# Designing a minibinder against a GNAT family acetyltransferase

A binder for this site must cover aromatic and aliphatic side chains while accommodating the charges, serine hydroxyls and backbone groups among them. Burying nonpolar surface is favorable, but burying a polar group costs energy unless a new partner replaces the water it loses. The site belongs to a GNAT family N-acetyltransferase from the Rhizobium/Agrobacterium group, and the binder is a helical protein of 70 residues. All structures and binding outcomes here are computed, not measured.

Target sequence: MEMDYDVGVLNAADVYRAYAVVQLVMSGLDLQRWKRLTASASLRRDWLAVTDAQGYVRGLCHVFTREHPVYGRQLEIPLFASVSLLDDQRIARHLFEFAKLRAKLDGCEKVHFWSSASRDWGSLDTLRDAESWDDGLVYDMGTDRATIH

Starting binder: MYFFVKSFVFIFLLLNDDPSIDEFFDLLVKNVGDLDELEENLKRVYEESKDEKIKKSIEELLEKVKKRKQ

Here is the predicted structure of the unmutated complex.
Amino acid sequence: MEMDYDVGVLNAADVYRAYAVVQLVMSGLDLQRWKRLTASASLRRDWLAVTDAQGYVRGLCHVFTREHPVYGRQLEIPLFASVSLLDDQRIARHLFEFAKLRAKLDGCEKVHFWSSASRDWGSLDTLRDAESWDDGLVYDMGTDRATIH
Amino acid sequence: MYFFVKSFVFIFLLLNDDPSIDEFFDLLVKNVGDLDELEENLKRVYEESKDEKIKKSIEELLEKVKKRKQ
């Protein structure tokens, strides 16, 4: 039987379930800090989640928009994770398609998946202020092509 | 590190032939740093995947790890 998934902005009801996913990629992040990062609807708008029919969070990504000095407006994705054993590619596709929708709505020409952020998570706030996060994969919304940086 | 490798393999496969698998392999090596760790994580994704296209791409990446170790 094929699994049905919902993709969207993280709901308040799913914050604890999303912690199970985010702690796997953001070592050192405790639940109290996670709850503060997701405490309001405004903060949760930057967290995109995939949930299965049983209500488990199976994918999660963090997004924000900024102006890159060379590449213009980008949707930045410092965290992108899938945890399903059976449908990992479908979950990644759902997250990517929804992230592209966000990028289009925000007027972004590119989507940037960060590679360096997965190695050293000090603070999410610090990463958003950093000016040297160029590493990773940049997807071009107009050409449907990507490059490695 | 496992979730980084898994997520990027899936992103790579969604992005039809661009970047090249050689460029993608270099990204993985740069960010994992340890070829034994990269190999372990790639094998784990391989064993957990049921998708033939994913398995073929991982096999090619694993061959590249073996060559890089020589």

Each trial modifies the running best, initially the starting design, and is compared with it. Substitutions always refer to the binder.

1. F4K, in the first helix, gives a poorer predicted binder. Binder Phe4 rests against target Ser115, whereas the lysine lies against target Val25. Nearby, binder Phe3 loses target Val25 and binder Phe8 loses target Phe113, suggesting that exchanging the ring for a flexible, charged chain disturbs how the helix sits.

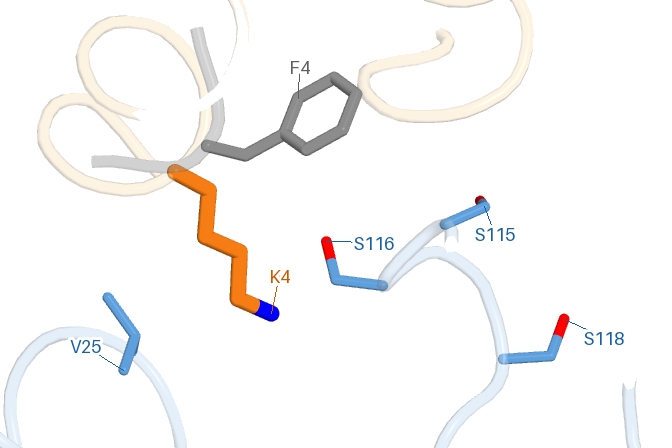
F4K near target Val25 and Ser115, with the old side chain in gray, the new one in orange and target residues in blue. Here and below, any dashes link polar atoms that lie close in one sampled model; the text follows the consensus of the predictions, so the two can differ.

2. F3Y yields a comparable predicted binder and is not kept. Either ring at this first-helix position meets target Leu24, Val25 and Val83. This aliphatic patch appears to tolerate the added hydroxyl without gaining from it.

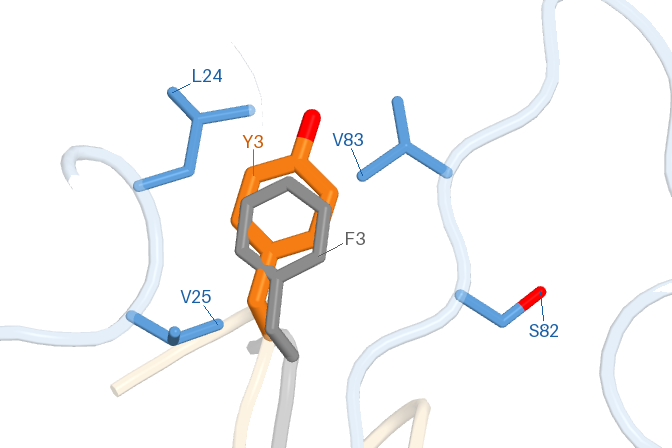
F3Y beside target Leu24, Val25, Ser82 and Val83.

3. With F4N, the design is a poorer predicted binder. It cannot be placed reliably on the target, so what replaces the contact with target Ser115 is unknown. Asparagine and lysine are both much more polar than phenylalanine, which suggests that binder position 4 benefits from nonpolar surface.

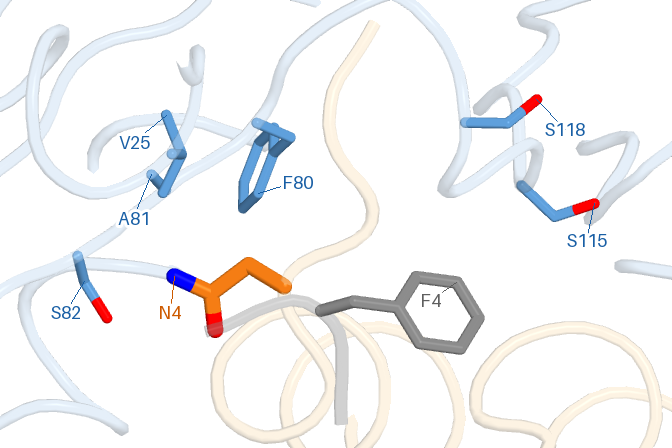
F4N with target Val25, Phe80, Ser82 and Ser115.

4. L27V, in the second helix, also makes a poorer predicted binder. Binder Leu27 lies against target Ile148, but the variant's placement is uncertain. Valine is shorter and less favorable in a helix, so lost reach or a less stable helix could be responsible.

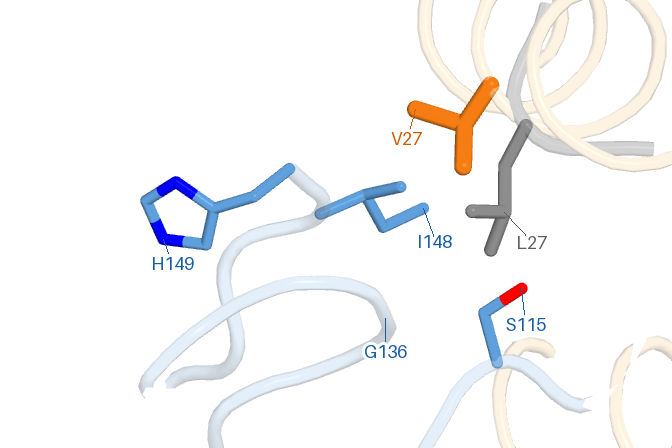
L27V with target Ser115, Gly136, Ile148 and His149.

5. Together, F10Y, E23T and K30H leave predicted binding about the same. Binder Tyr10 keeps its predecessor's contact with target Asp88 but trades target Ala92 for Gln89. On the binder's second helix, Thr23 gains packing against target Ile148, while His30 gives up the salt bridge to target Asp135. Gains and losses may cancel, and the starting design remains the running best.

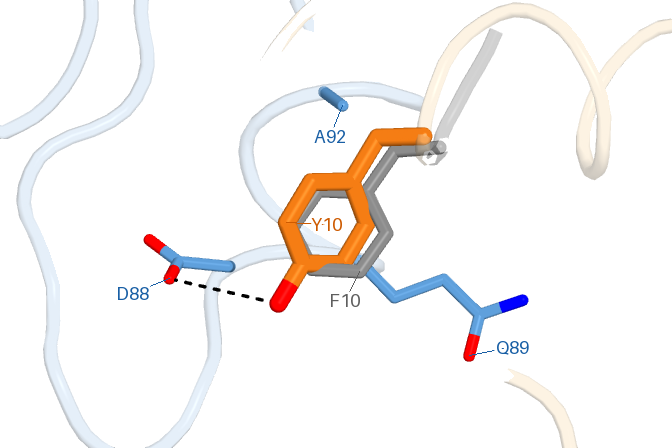
F10Y beside target Asp88, Gln89 and Ala92.

6. The variant carrying K6P, L14V and K50A is a far poorer predicted binder, with no dependable bound structure. In the running best, binder Lys6 pairs with target Asp88 and hydrogen-bonds to the backbone of target Ser82. Binder Leu14 covers target Ala92, Arg93 and Phe96, and binder Lys50 grazes target Leu86. Proline removes a charge and disrupts helical hydrogen bonding, making it a plausible cause, though its effect is not isolated.

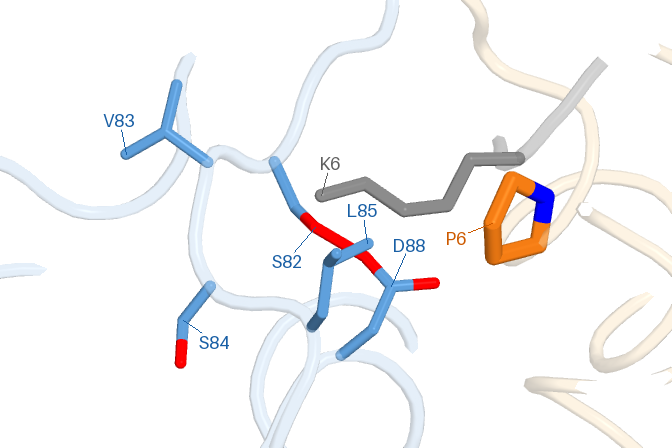
K6P with target Ser82, Ser84 and Asp88.

7. D18K, in the loop after the first helix, produces a far better predicted binder and becomes the running best. Binder Asp18 makes a salt bridge with target Arg145 and a hydrogen bond to the backbone of target Ala146, whereas the lysine only brushes that alanine. However, binder Asp17 takes over the salt bridge, and binder Phe8 gains target Leu137. The loop may settle better without adjacent carboxylates. A residue with attractive contacts can still be worth replacing when a neighbor can do its job.

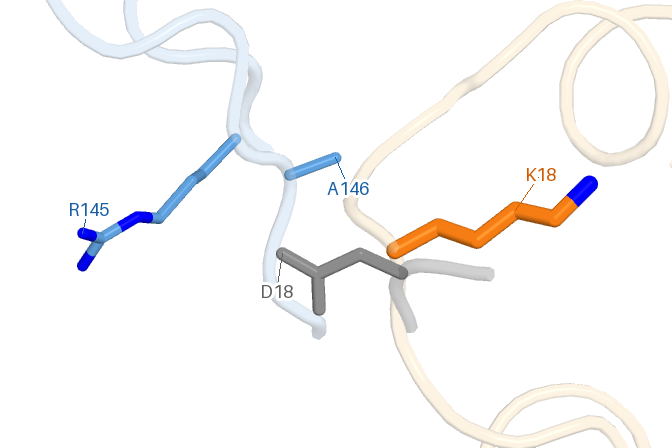
D18K near target Arg145 and Ala146.

8. Combining Y2W, P19E and N31S gives a far poorer predicted binder. In the binder's loop, Pro19 nestles against target Leu137, Ala146, Thr147 and Ile148. Glutamate holds none of these contacts, and binder Asp17 loses its backbone hydrogen bond to target Ala146. Binder position 2 has no stable partner either way, and binder Ser31 still hydrogen-bonds to target Ser115. Replacing a rigid, nonpolar ring with a charge is therefore the likeliest explanation, though unproven.

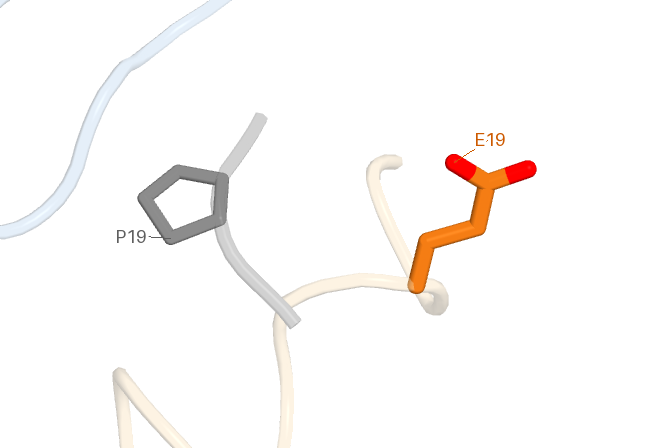
P19E, with the old binder laid onto the new pose and no target residue near enough to draw.

9. A far poorer predicted binder also results from N16G, K30F and I54R. The original side chains supply, respectively, a hydrogen bond to target Asp144, a salt bridge to target Asp135 and packing against target Gln89. The variant has no trustworthy modelled position, so the loss cannot be traced to any one change.

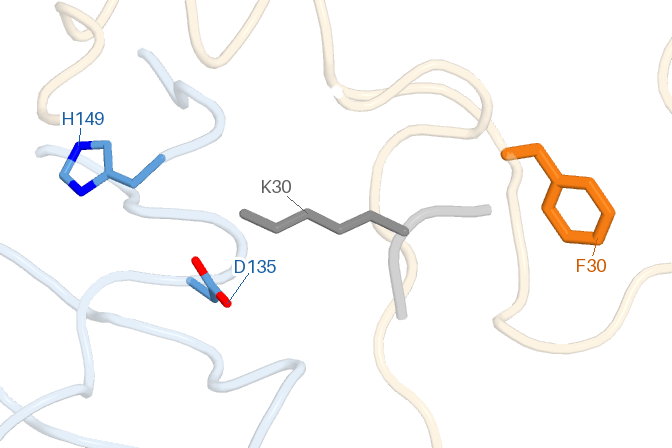
K30F near target Asp135 and His149, with the variant laid onto the earlier design's pose.

10. F24M, in the second helix, is a far poorer predicted binder. Binder Phe24 only skims target Leu137 and Ile148, and methionine still skims the latter. These contacts do not explain so large an effect. The ring may instead support the binder's own fold.

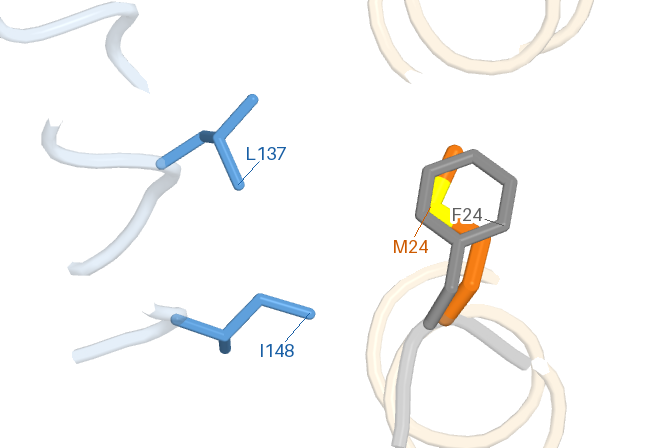
F24M near target Leu137 and Ile148.

11. Y2T, L14Y and K30R together make a far poorer predicted binder. Binder position 2 still lacks a stable partner. Binder Tyr14 loses target Ala92 but hydrogen-bonds to the backbone of target Gln89, while binder Arg30 keeps the salt bridge and reaches the backbone of target His149. The new bonds may be outweighed by the fit of the bulkier tyrosine, or by repulsion as binder Glu48 approaches target Asp88.

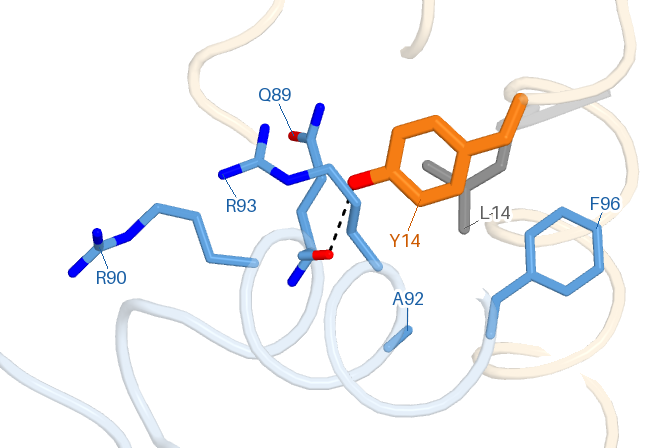
L14Y among target Gln89, Ala92, Arg93 and Phe96.

12. With F3Y, F10L and I54V, the design is a better predicted binder, and all three are carried forward. Binder Phe10 touches only target Asp88 in the running best, whereas leucine also reaches target Gln89 and Ala92. Binder Val54, in the fourth helix, gives up contact with target Gln89, and binder Lys6 gains a hydrogen bond to the backbone of target Ser82. Since F3Y keeps the same partners and is neutral alone in trial 2, leucine's fit is a reasonable but unconfirmed explanation.

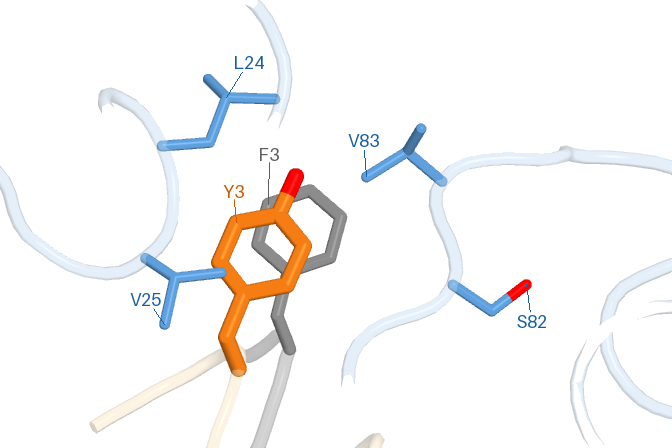
F3Y with target Leu24, Val25, Ser82 and Val83.

13. F4L, L10G and I11Y, all in the first helix, yield a far poorer predicted binder. Binder position 4 shifts from target Ser115 to target Val25 and Ala117, and glycine surrenders nearly all the packing of binder Leu10. Binder Tyr11 keeps target Phe80 and Phe113 and adds target Phe96 and Leu137, but binder Tyr3, Lys6 and Phe8 each lose contacts. A larger ring beside a flexible glycine may unseat the helix.

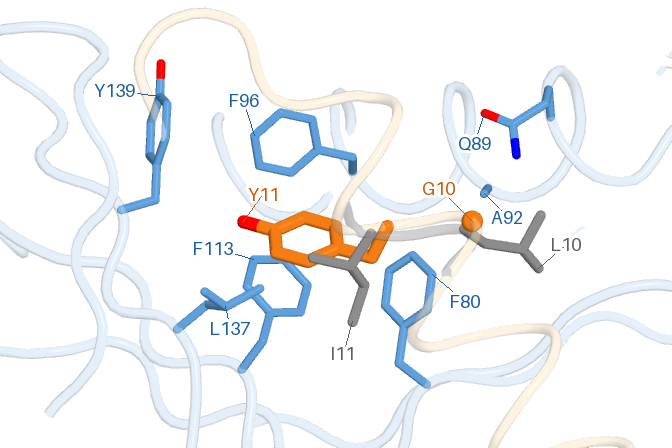
I11Y and L10G with target Phe80, Gln89, Ala92, Phe96, Phe113 and Leu137.

14. S7N, F25V and K64V give a better predicted binder, which becomes the running best. In the first helix, binder Ser7 hydrogen-bonds to the backbone of target Phe80. The longer asparagine lies against target Phe80 and Ala81 and bonds to the backbone of target Ser82, adding packing while keeping a polar partner. Binder positions 25 and 64 make no lasting target contact before or after, although they could contribute through the fold.

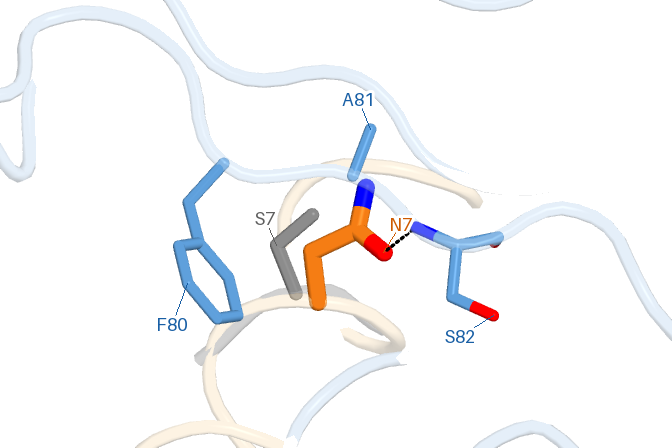
S7N beside target Phe80, Ala81 and Ser82.

15. E23K is neither a better nor a poorer predicted binder and is not retained. Both side chains at this second-helix position only graze target Ile148, which may be why reversing the charge matters little.

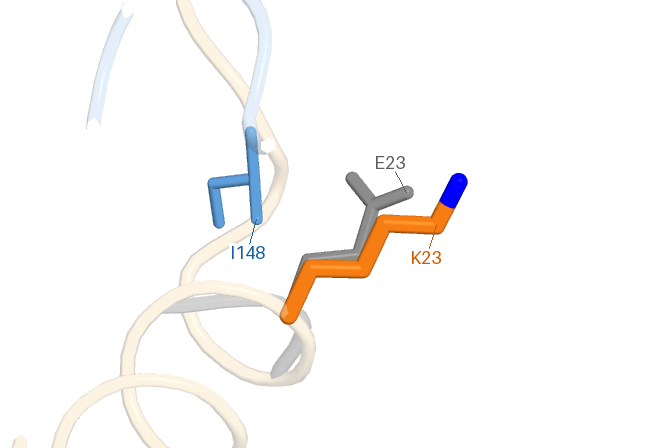
E23K near target Ile148.

16. K30Y likewise gives a similar predicted binder, leaving the running best in place. Tyrosine loses the salt bridge to target Asp135 and finds no stable substitute. As trial 5 also hints, this ion pair seems dispensable, perhaps because water solvates the separate charges almost as well.

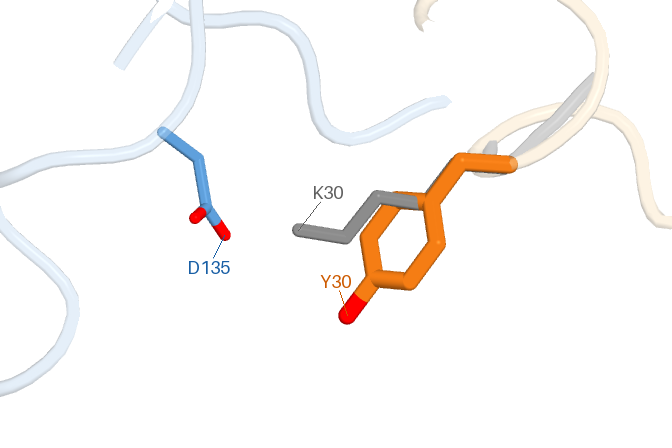
K30Y near target Asp135.

17. The combination of K18M, L27I and K50E is a poorer predicted binder. Binder Met18 settles against target Arg145, while binder Asp17 loses its packing there. Binder Ile27 trades target Gly136 for Leu137, and binder Glu50 preserves the contacts with target Leu85 and Leu86. Binder Phe8 also loses target Phe113 and Trp114, so the cost may lie in the loop, the aromatic packing or both.

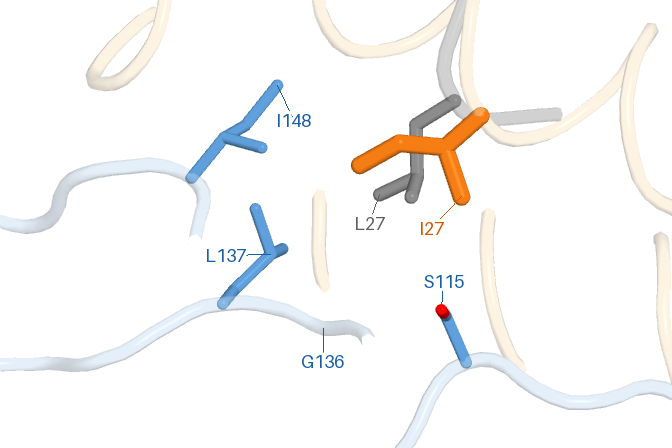
L27I with target Ser115, Gly136, Leu137 and Ile148.

The overall best is the design from trial 14, carrying F3Y, S7N, F10L, D18K, F25V, I54V and K64V. It is a far better predicted binder than the start, and its interface is modelled with confidence.

Final binder: MYYFVKNFVLIFLLLNDKPSIDEFVDLLVKNVGDLDELEENLKRVYEESKDEKVKKSIEELLEVVKKRKQ

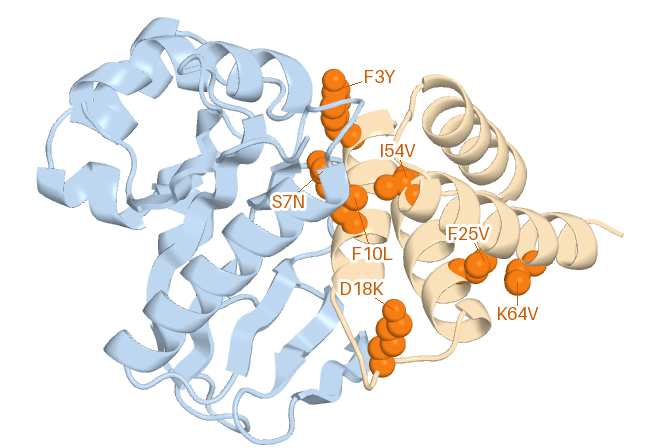
The final complex, with the target in pale blue, the binder in pale orange and side chains that differ from the start as orange spheres.

The predictions favor a first helix with a largely nonpolar face. Binder position 3 takes phenylalanine or tyrosine against target Leu24 and Val25, while binder Phe4 and Phe8 cover the region around target Phe113 and Ser115. Aliphatic side chains at binder positions 10, 11, 14 and 15 meet the surface formed by target Phe80, Ala92 and Phe96. Among them, binder Lys6 pairs with target Asp88, and binder Asn7 supplies an amide to the target backbone. Several of these preferences rest on contacts or grouped substitutions alone.

Beyond that helix, the predictions favor lysine over aspartate at binder position 18, leaving binder Asp17 to engage target Arg145 and Ala146. They also favor keeping binder Pro19, Phe24 and Leu27 near target Ile148, whereas binder positions 23 and 30 tolerate some variety. The clearest changes to avoid in the binder are a polar residue at 4, methionine at 24 and valine at 27. With less certainty, the same applies to proline or glycine within the first helix, tyrosine at 11 or 14, and glutamate at 19.